The target is an alkaline-shock protein from Anaerobacillus, or possibly one domain of that protein.

Target sequence: MLKKGLEYGTVYIFDEVIKLITKVAITEIEGVESSSSLIKGNFFKTLKGNYRSINVNCESCDSVCVDVTVGIYYGKNIPQVIKELQEAIKNHIEIFTGFQVEEINVLVNEIIIEE

The starting design is a 72-residue minibinder: QNLLEILDEALRKAYELAKKKGFKPPNFEIEIYVEGVRISAEDEKEHSDESLEEIYEPITRVMKEIQELLKQ

Predicted structure:
Amino acid sequence: MLKKGLEYGTVYIFDEVIKLITKVAITEIEGVESSSSLIKGNFFKTLKGNYRSINVNCESCDSVCVDVTVGIYYGKNIPQVIKELQEAIKNHIEIFTGFQVEEINVLVNEIIIEE
Amino acid sequence: QNLLEILDEALRKAYELAKKKGFKPPNFEIEIYVEGVRISAEDEKEHSDESLEEIYEPITRVMKEIQELLKQ
């Protein structure tokens, strides 16, 4: 839970709000899969639990670290997509909330090939 | 305009309204979660419910604005 002391009161933002903002930011980048929905015919990946994830770390009052695990579709420039993800997530969080983002970590756990 | 700026302005207005009415300004706490916004005052037990509603009005007015931002 993020916390910011202001002159006339204190504001608290729950991590789930930051996760929602992050999900929205991810949708702006083409070729990224962020959902943990059942994957076609891959029962064992589903059993491993949260195959895709968004985790928020709030170690300080006004600093945010976000860890995301995503899939990227085949044929995309992965380093460029990661850079675009980091920029989009940081900008959405800072513009919407006013809190500062310390780092955005992106883990790519699948290269997705559509049949 | 971000959430901190909106809330800072609303908190300032609520503080000034409390002082204008002769109340001890409470120390407001605002919690933002996915379903909406919750407000409370640290000294809430020292005020009547009717007095607190008047002091909360500037903050309550922006709650719908914040909910619309969360839907984007």
């Amino acid at each position: 839970m993020l916390k910011k002391g202001l002159e006339y009161g204190t504001v608290y933002i729950f991590d789930e709000v930051i996760k929602l903002i992050t999900k929205v930011a991810i949708t702006e980048i083409e070729g990224v899969e962020s959902s943990s929905s059942l994957i076609k015919g891959n029962f064992f990946k589903t059993l491993k639990g949260n195959y895709r994830s968004i985790n928020v770390n709030c170690e300080s009052c006004d600093s945010v670290c976000v860890d995301v695990t995503v899939g990227i579709y085949y044929g995309k420039n992965i380093p460029q997509v990661i850079k675009e993800l980091q920029e989009a997530i940081k900008n959405h969080i800072e513009i919407f909330t006013g809190f500062q983002v310390e780092e955005i970590n992106v883990l790519v756990n699948e290269i997705i090939i559509e049949e | 305009q971000n959430l901190l700026e909106i809330l800072d302005e609303a908190l300032r207005k609520a503080y000034e309204l409390a002082k204008k009415k002769g109340f001890k300004p409470p120390n407001f706490e605002i919690e933002i979660y996915v379903e909406g916004v919750r407000i409370s005052a640290e000294d809430e037990k020292e005020h009547s419910d009717e007095s607190l509603e008047e002091i909360y009005e500037p903050i309550t007015r922006v709650m719908k604005e914040i909910q619309e931002l969360l839907k984007q």

The site on the target combines a strand edge running from Gly9 to Ile13, the flanking loop residues Tyr8 and Phe14, a helical surface around Val17, and a patch from Phe96 to Phe99 where another helix ends. The binder's first strand pairs with that edge through backbone hydrogen bonds. Its first helix stretches from the patch to target Tyr8, and the end of its second helix rests on target Phe96.

Nothing here is measured: both the structures and the outcomes are computational predictions. Each trial mutates the working design, meaning the best binder so far, and is compared with it.

## Trial 1: Position 4

With p.Leu4Glu, computed binding goes down. Binder Leu4, early in the first helix, lies against target Lys4, Val11, Gly98 and Phe99. Glutamate forms a salt bridge with target Lys4 but loses Val11 and Gly98, while binder Asp8 leaves target Leu6. The charge pair apparently cannot repay the lost nonpolar packing.

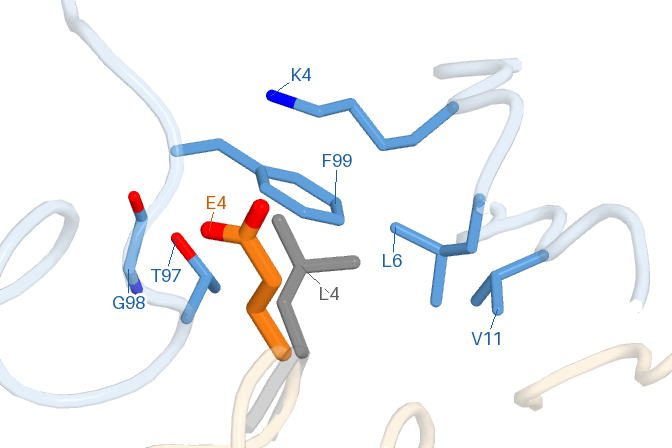
The p.Leu4Glu mutation, with the old side chain in gray, the new one in orange, and target Lys4, Leu6, Val11, Thr97, Gly98 and Phe99 in blue. Only one of the repeated predictions is pictured each time, with dashes for its possible hydrogen bonds; the text goes by what most predictions agree on, which may be fewer bonds.

## Trial 2: Positions 3 and 11

The pair p.Leu3Arg/p.Leu11Lys is predicted to diminish binding sharply. In the binder's first helix, Leu3 contacts target Phe96 and Thr97, and Leu11 contacts target Tyr8 and Gly9. The mutant cannot be placed reliably on the target. Charge at these packing positions is a plausible cause, though neither mutation can be singled out.

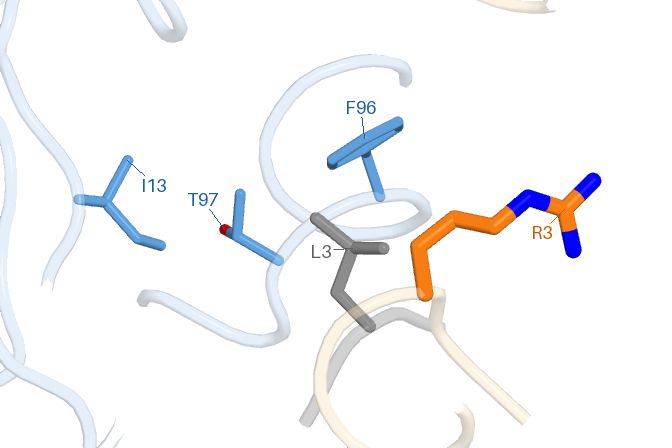
The p.Leu3Arg mutation beside target Ile13, Phe96 and Thr97.

## Trial 3: Position 56

The mutation p.Tyr56Asp is expected to hurt binding. Neither residue at this second-helix position keeps a contact with the target, so the interface offers no explanation. Replacing an aromatic ring with a short acid may weaken the binder's own fold.

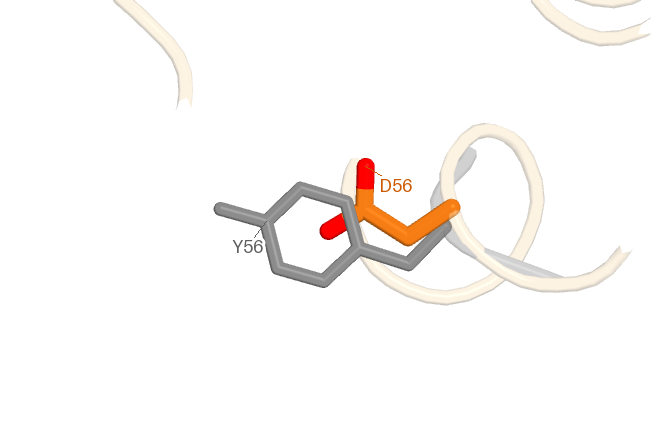
The p.Tyr56Asp mutation, with no target residue near enough to draw.

## Trial 4: Position 4

Introducing p.Leu4Val lowers computed binding. Valine keeps the backbone hydrogen bond to target Thr97 and still touches Lys4 and Phe99, but no longer reaches Val11 or Gly98. Glutamate loses these same partners, which suggests that the position needs leucine's reach as well as its nonpolar character.

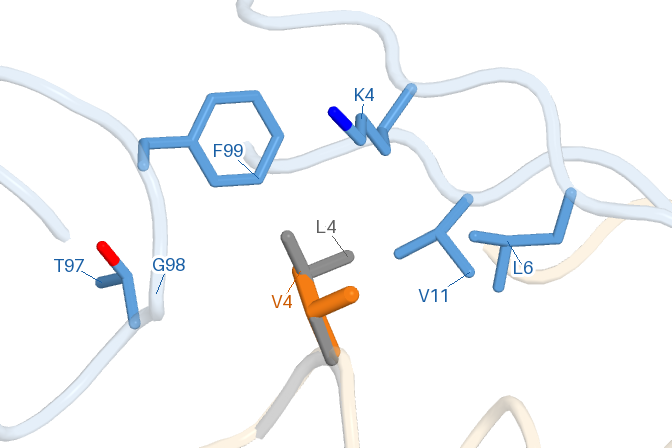
The p.Leu4Val mutation among target Lys4, Val11, Thr97, Gly98 and Phe99.

## Trial 5: Positions 11 and 15

Together, p.Leu11Ile/p.Tyr15Ile are predicted to diminish binding. Both first-helix positions still meet target Tyr8, but residue 11 loses target Gly9. Binder Arg12 gains a salt bridge to target Glu7, and binder Asn27 and Phe28 gain hydrogen bonds to the target backbone. These gains may be outweighed by the poorer fit of β-branched side chains in a helix.

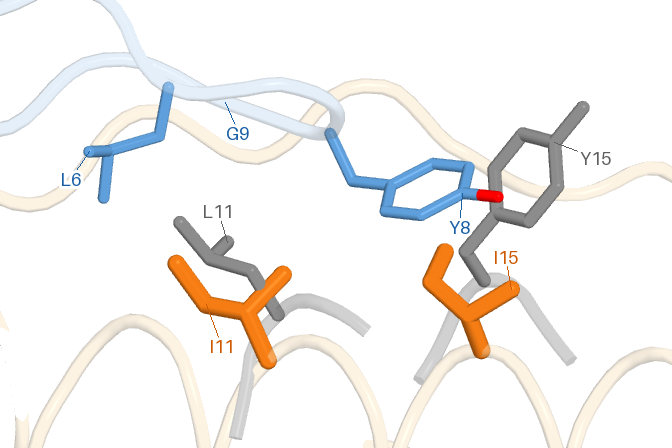
The p.Leu11Ile/p.Tyr15Ile mutations beside target Leu6, Tyr8 and Gly9.

## Trial 6: Positions 4 and 15

With p.Leu4His/p.Tyr15Phe, computed binding falls steeply. Beforehand, binder Leu4 sits between the target's strands and its Phe99 loop, and binder Tyr15 leans on target Tyr8; afterwards, no dependable binding arrangement emerges. A polar ring at position 4 would fit the earlier losses there, but removing the tyrosine hydroxyl may also contribute.

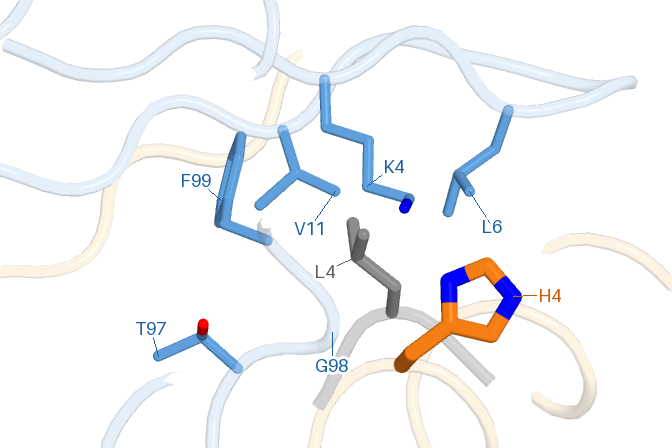
The p.Leu4His mutation among target Lys4, Val11, Thr97, Gly98 and Phe99.

## Trial 7: Positions 2 and 32

The combination p.Asn2Trp/p.Ile32Trp is expected to hurt binding. In the binder's opening loop, residue 2 trades target Thr97 and Gly98 for Ile95. On the first strand, Trp32 keeps its backbone pairing and adds target Val17. Despite other gains, binder Leu3 loses its hydrogen bond to target Phe96 and its packing against Thr97, and binder Leu4 loses target Val11. The added bulk may displace the start of the first helix.

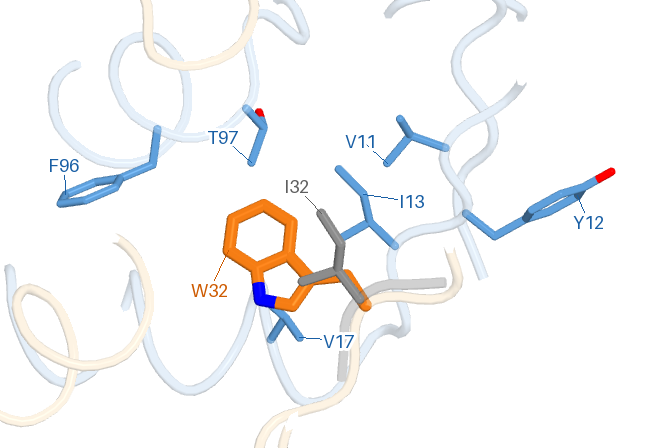
The p.Ile32Trp mutation near target Val11, Tyr12, Ile13, Val17, Phe96 and Thr97.

## Trial 8: Positions 11 and 31

With p.Leu11Met/p.Glu31Met, computed binding goes up. Binder Met11 retains target Tyr8 and Gly9 and also reaches Leu6, while binder Phe28 gains a backbone hydrogen bond to Tyr8. On the first strand, Met31 lies against target Tyr12, as glutamate does. Flexible nonpolar chains plausibly suit both surfaces, although their contributions cannot be separated. Both mutations enter the working design.

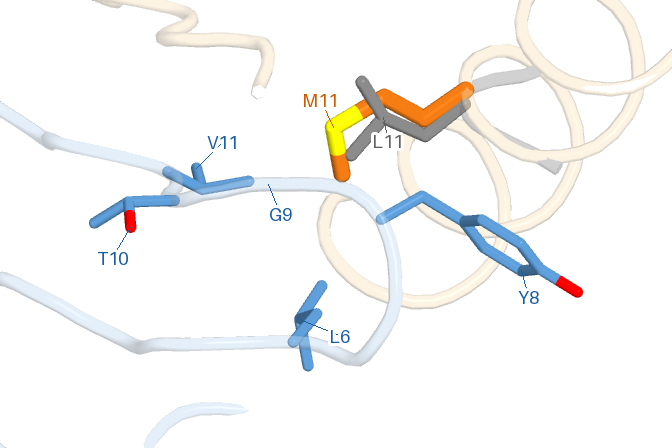
The p.Leu11Met mutation beside target Leu6, Tyr8, Gly9, Thr10 and Val11.

## Trial 9: Position 3

The mutation p.Leu3Ala is predicted to boost binding. Alanine gives up packing against target Phe96 but preserves the backbone hydrogen bond to it and the contact with Thr97. Binder Leu70 now also touches target Thr97, so a smaller side chain may leave room for the second helix. Ala3 is carried forward.

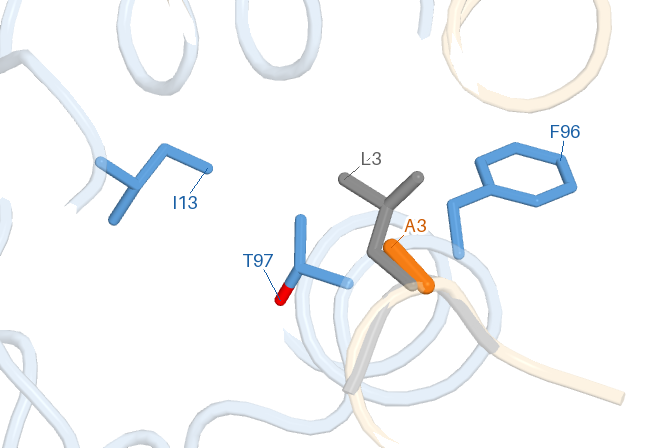
The p.Leu3Ala mutation beside target Ile13, Phe96 and Thr97.

## Trial 10: Positions 31 and 41

The pair p.Met31Leu/p.Ala41Val is expected to hurt binding considerably. Binder Leu31 touches target Phe14 as well as Tyr12, whereas position 41, on the second strand, has no lasting target contact in either form. Binder Leu70 shifts from target Thr97 to Val17. The larger valine might disturb the binder's internal packing, but this trial does not isolate it.

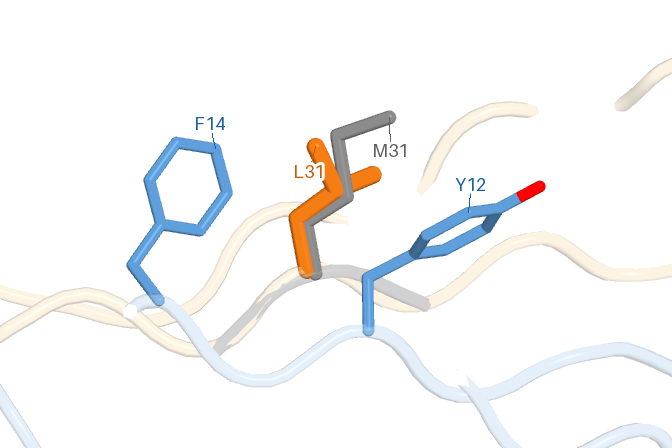
The p.Met31Leu mutation beside target Tyr12 and Phe14.

## Trial 11: Position 30

After p.Ile30Leu, computed binding goes down. The backbone hydrogen bonds to target Thr10 and Tyr12 persist, but binder Ile32 loses target Ile13. In the second helix, Leu70 exchanges target Thr97 for Val17 and Ile21, and binder Ile66 meets target Phe96. Isoleucine's β-branched shape, well suited to strands, may support the surrounding packing better.

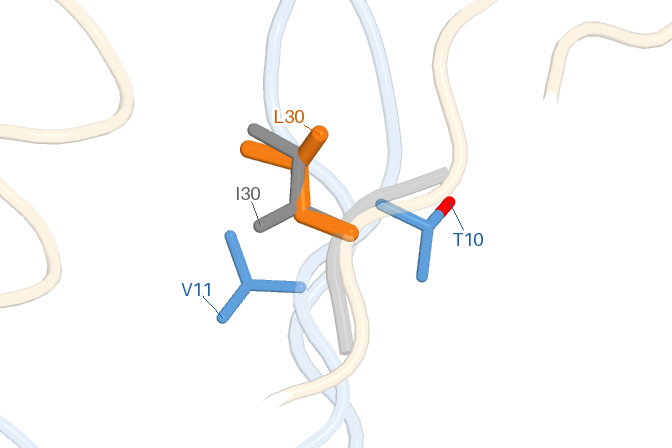
The p.Ile30Leu mutation beside target Thr10 and Val11.

## Trial 12: Position 52

The mutation p.Leu52Ile is predicted to diminish binding greatly. This second-helix position has no stable contact with the target before or after. Binder Leu70 loses target Thr97, and binder Asn27 gains a hydrogen bond to the backbone of target Gly9. These shifts hardly explain so large an effect, which may arise within the binder's fold.

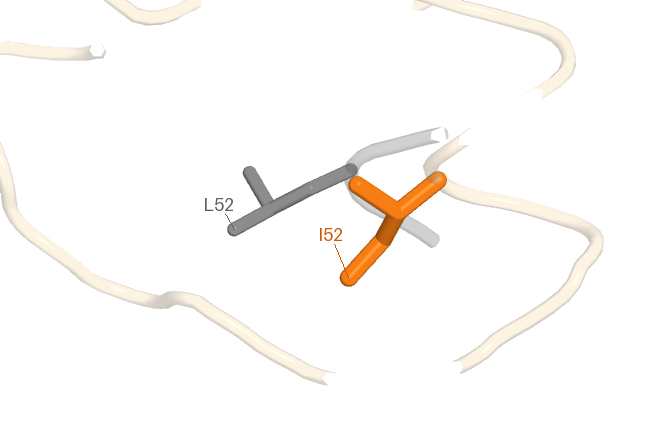
The p.Leu52Ile mutation, with no target residue close enough to show.

## Trial 13: Position 31

With p.Met31Trp, computed binding drops markedly. Tryptophan keeps target Tyr12 and spreads onto Met1 and Phe14, while binder Leu70 loses target Thr97. The wider contact does not account for the result; perhaps the rigid ring fits only at a cost to how the rest of the binder sits.

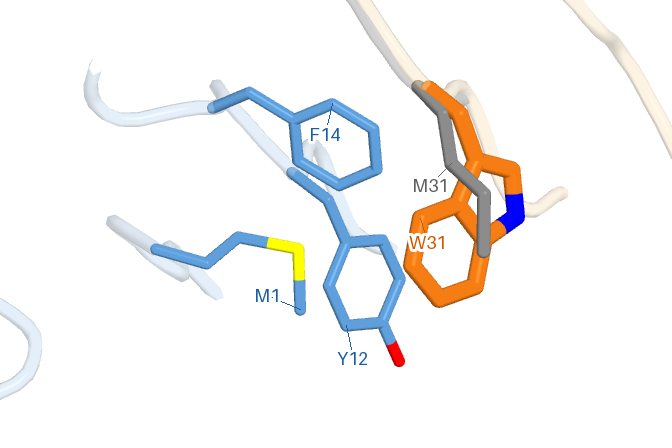
The p.Met31Trp mutation among target Met1, Tyr12 and Phe14.

## Trial 14: Positions 15 and 28

Combining p.Tyr15Phe/p.Phe28Ile is expected to hurt binding severely. Binder Phe15 still rests on target Tyr8, but Ile28, on the first strand, loses the backbone hydrogen bond to Tyr8 while keeping that to Thr10. Binder Leu70 moves from target Thr97 to Val17. Weaker strand pairing could be responsible, yet both trials containing Phe15 fare very poorly, so the missing hydroxyl remains a suspect.

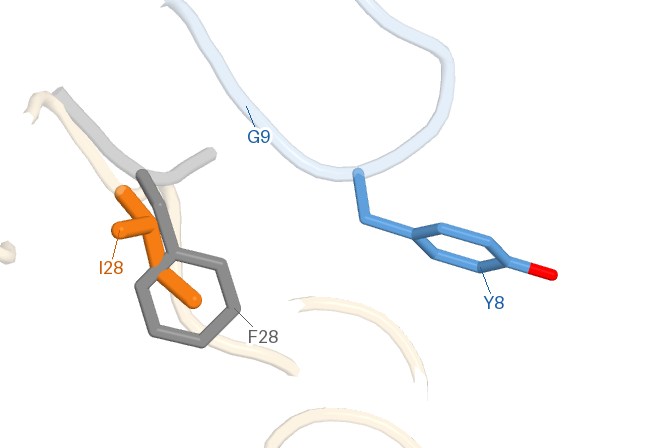
The p.Phe28Ile mutation beside target Tyr8 and Gly9.

## Trial 15: Positions 33 and 39

The pair p.Tyr33Phe/p.Ile39Val is expected to help binding. On the first strand, Phe33 lies against target Phe14 just as tyrosine does, and second-strand position 39 has no persistent target contact with either side chain. The contacts do not reveal why trimming a hydroxyl and a carbon is favorable, or which matters more. The working design takes on both mutations.

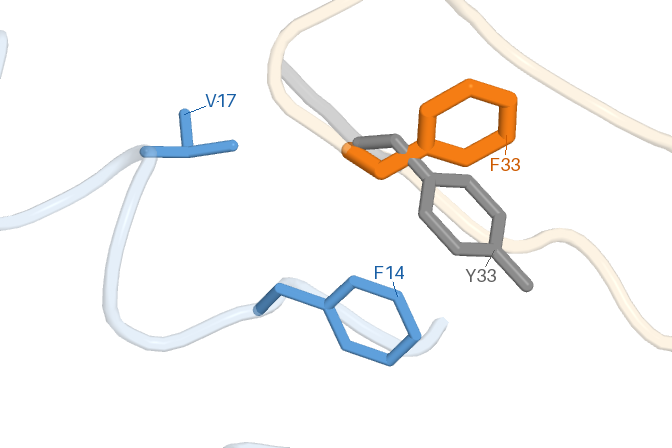
The p.Tyr33Phe mutation beside target Phe14 and Val17.

## Trial 16: Positions 19 and 31

With p.Lys19Arg/p.Met31Leu, computed binding is essentially unchanged. Neither lysine nor arginine at first-helix position 19 engages the target consistently. Binder Met31, which by now touches target Met1 and Tyr12, gives way to a leucine touching Tyr12 and Phe14. This apparent tolerance points toward Val41 as the problem in trial 10, although the backgrounds differ. The working design stays as it is.

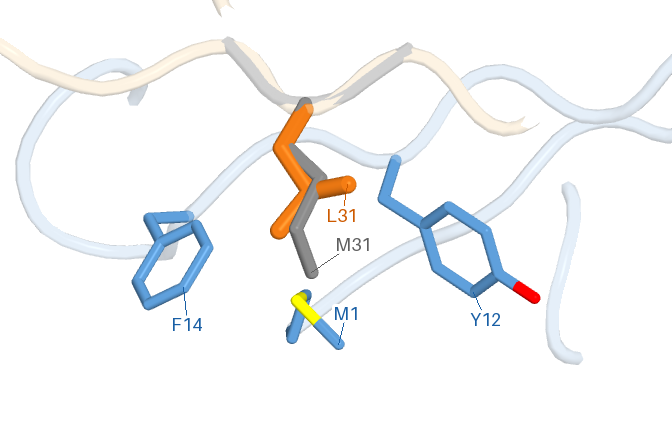
The p.Met31Leu mutation among target Met1, Tyr12 and Phe14.

## The final design

The best design overall comes from trial 15 and carries p.Leu3Ala/p.Leu11Met/p.Glu31Met/p.Tyr33Phe/p.Ile39Val. Its predicted binding is far better than that of the starting design, and its interface is modelled with confidence.

Final sequence: QNALEILDEAMRKAYELAKKKGFKPPNFEIMIFVEGVRVSAEDEKEHSDESLEEIYEPITRVMKEIQELLKQ

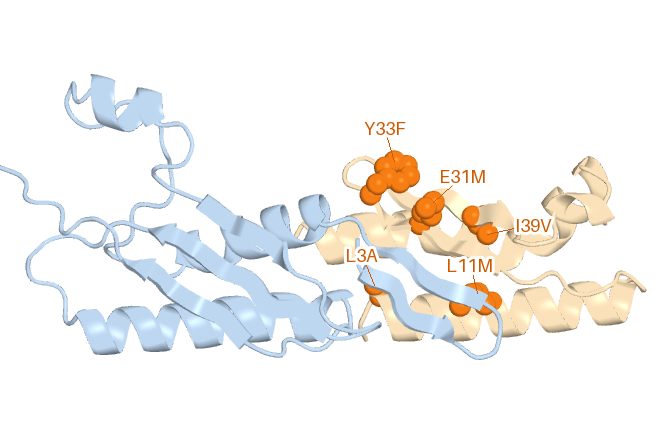
The final complex, with the target in pale blue, the binder in pale orange, and side chains that differ from the start as orange spheres.

The predictions favor a binder that pairs with the target's strand edge and flanks it with closely fitted nonpolar side chains. Binder Phe28, Ile30 and Ile32 supply backbone hydrogen bonds to target Tyr8, Thr10, Tyr12 and Phe14, with isoleucine preferred to leucine at position 30. On the same strand, the favored designs place a medium-sized nonpolar residue at 31 against target Tyr12 and phenylalanine at 33 against target Phe14.

At the start of the first helix, whose backbone bonds to target Phe96 and Thr97, the predictions prefer a small residue at binder position 3 and leucine at 4. Binder Met11 and Tyr15 suit the region around target Tyr8, though neither is tested alone, and binder Leu69 and Leu70 cover target Phe96. The predictions argue against polar or shorter side chains at binder position 4, tryptophan at 31, and the paired introduction of positive charges at 3 and 11 or tryptophans at 2 and 32. They also favor retaining binder Leu52, Tyr56 and probably Ala41, which may support the fold that presents this interface.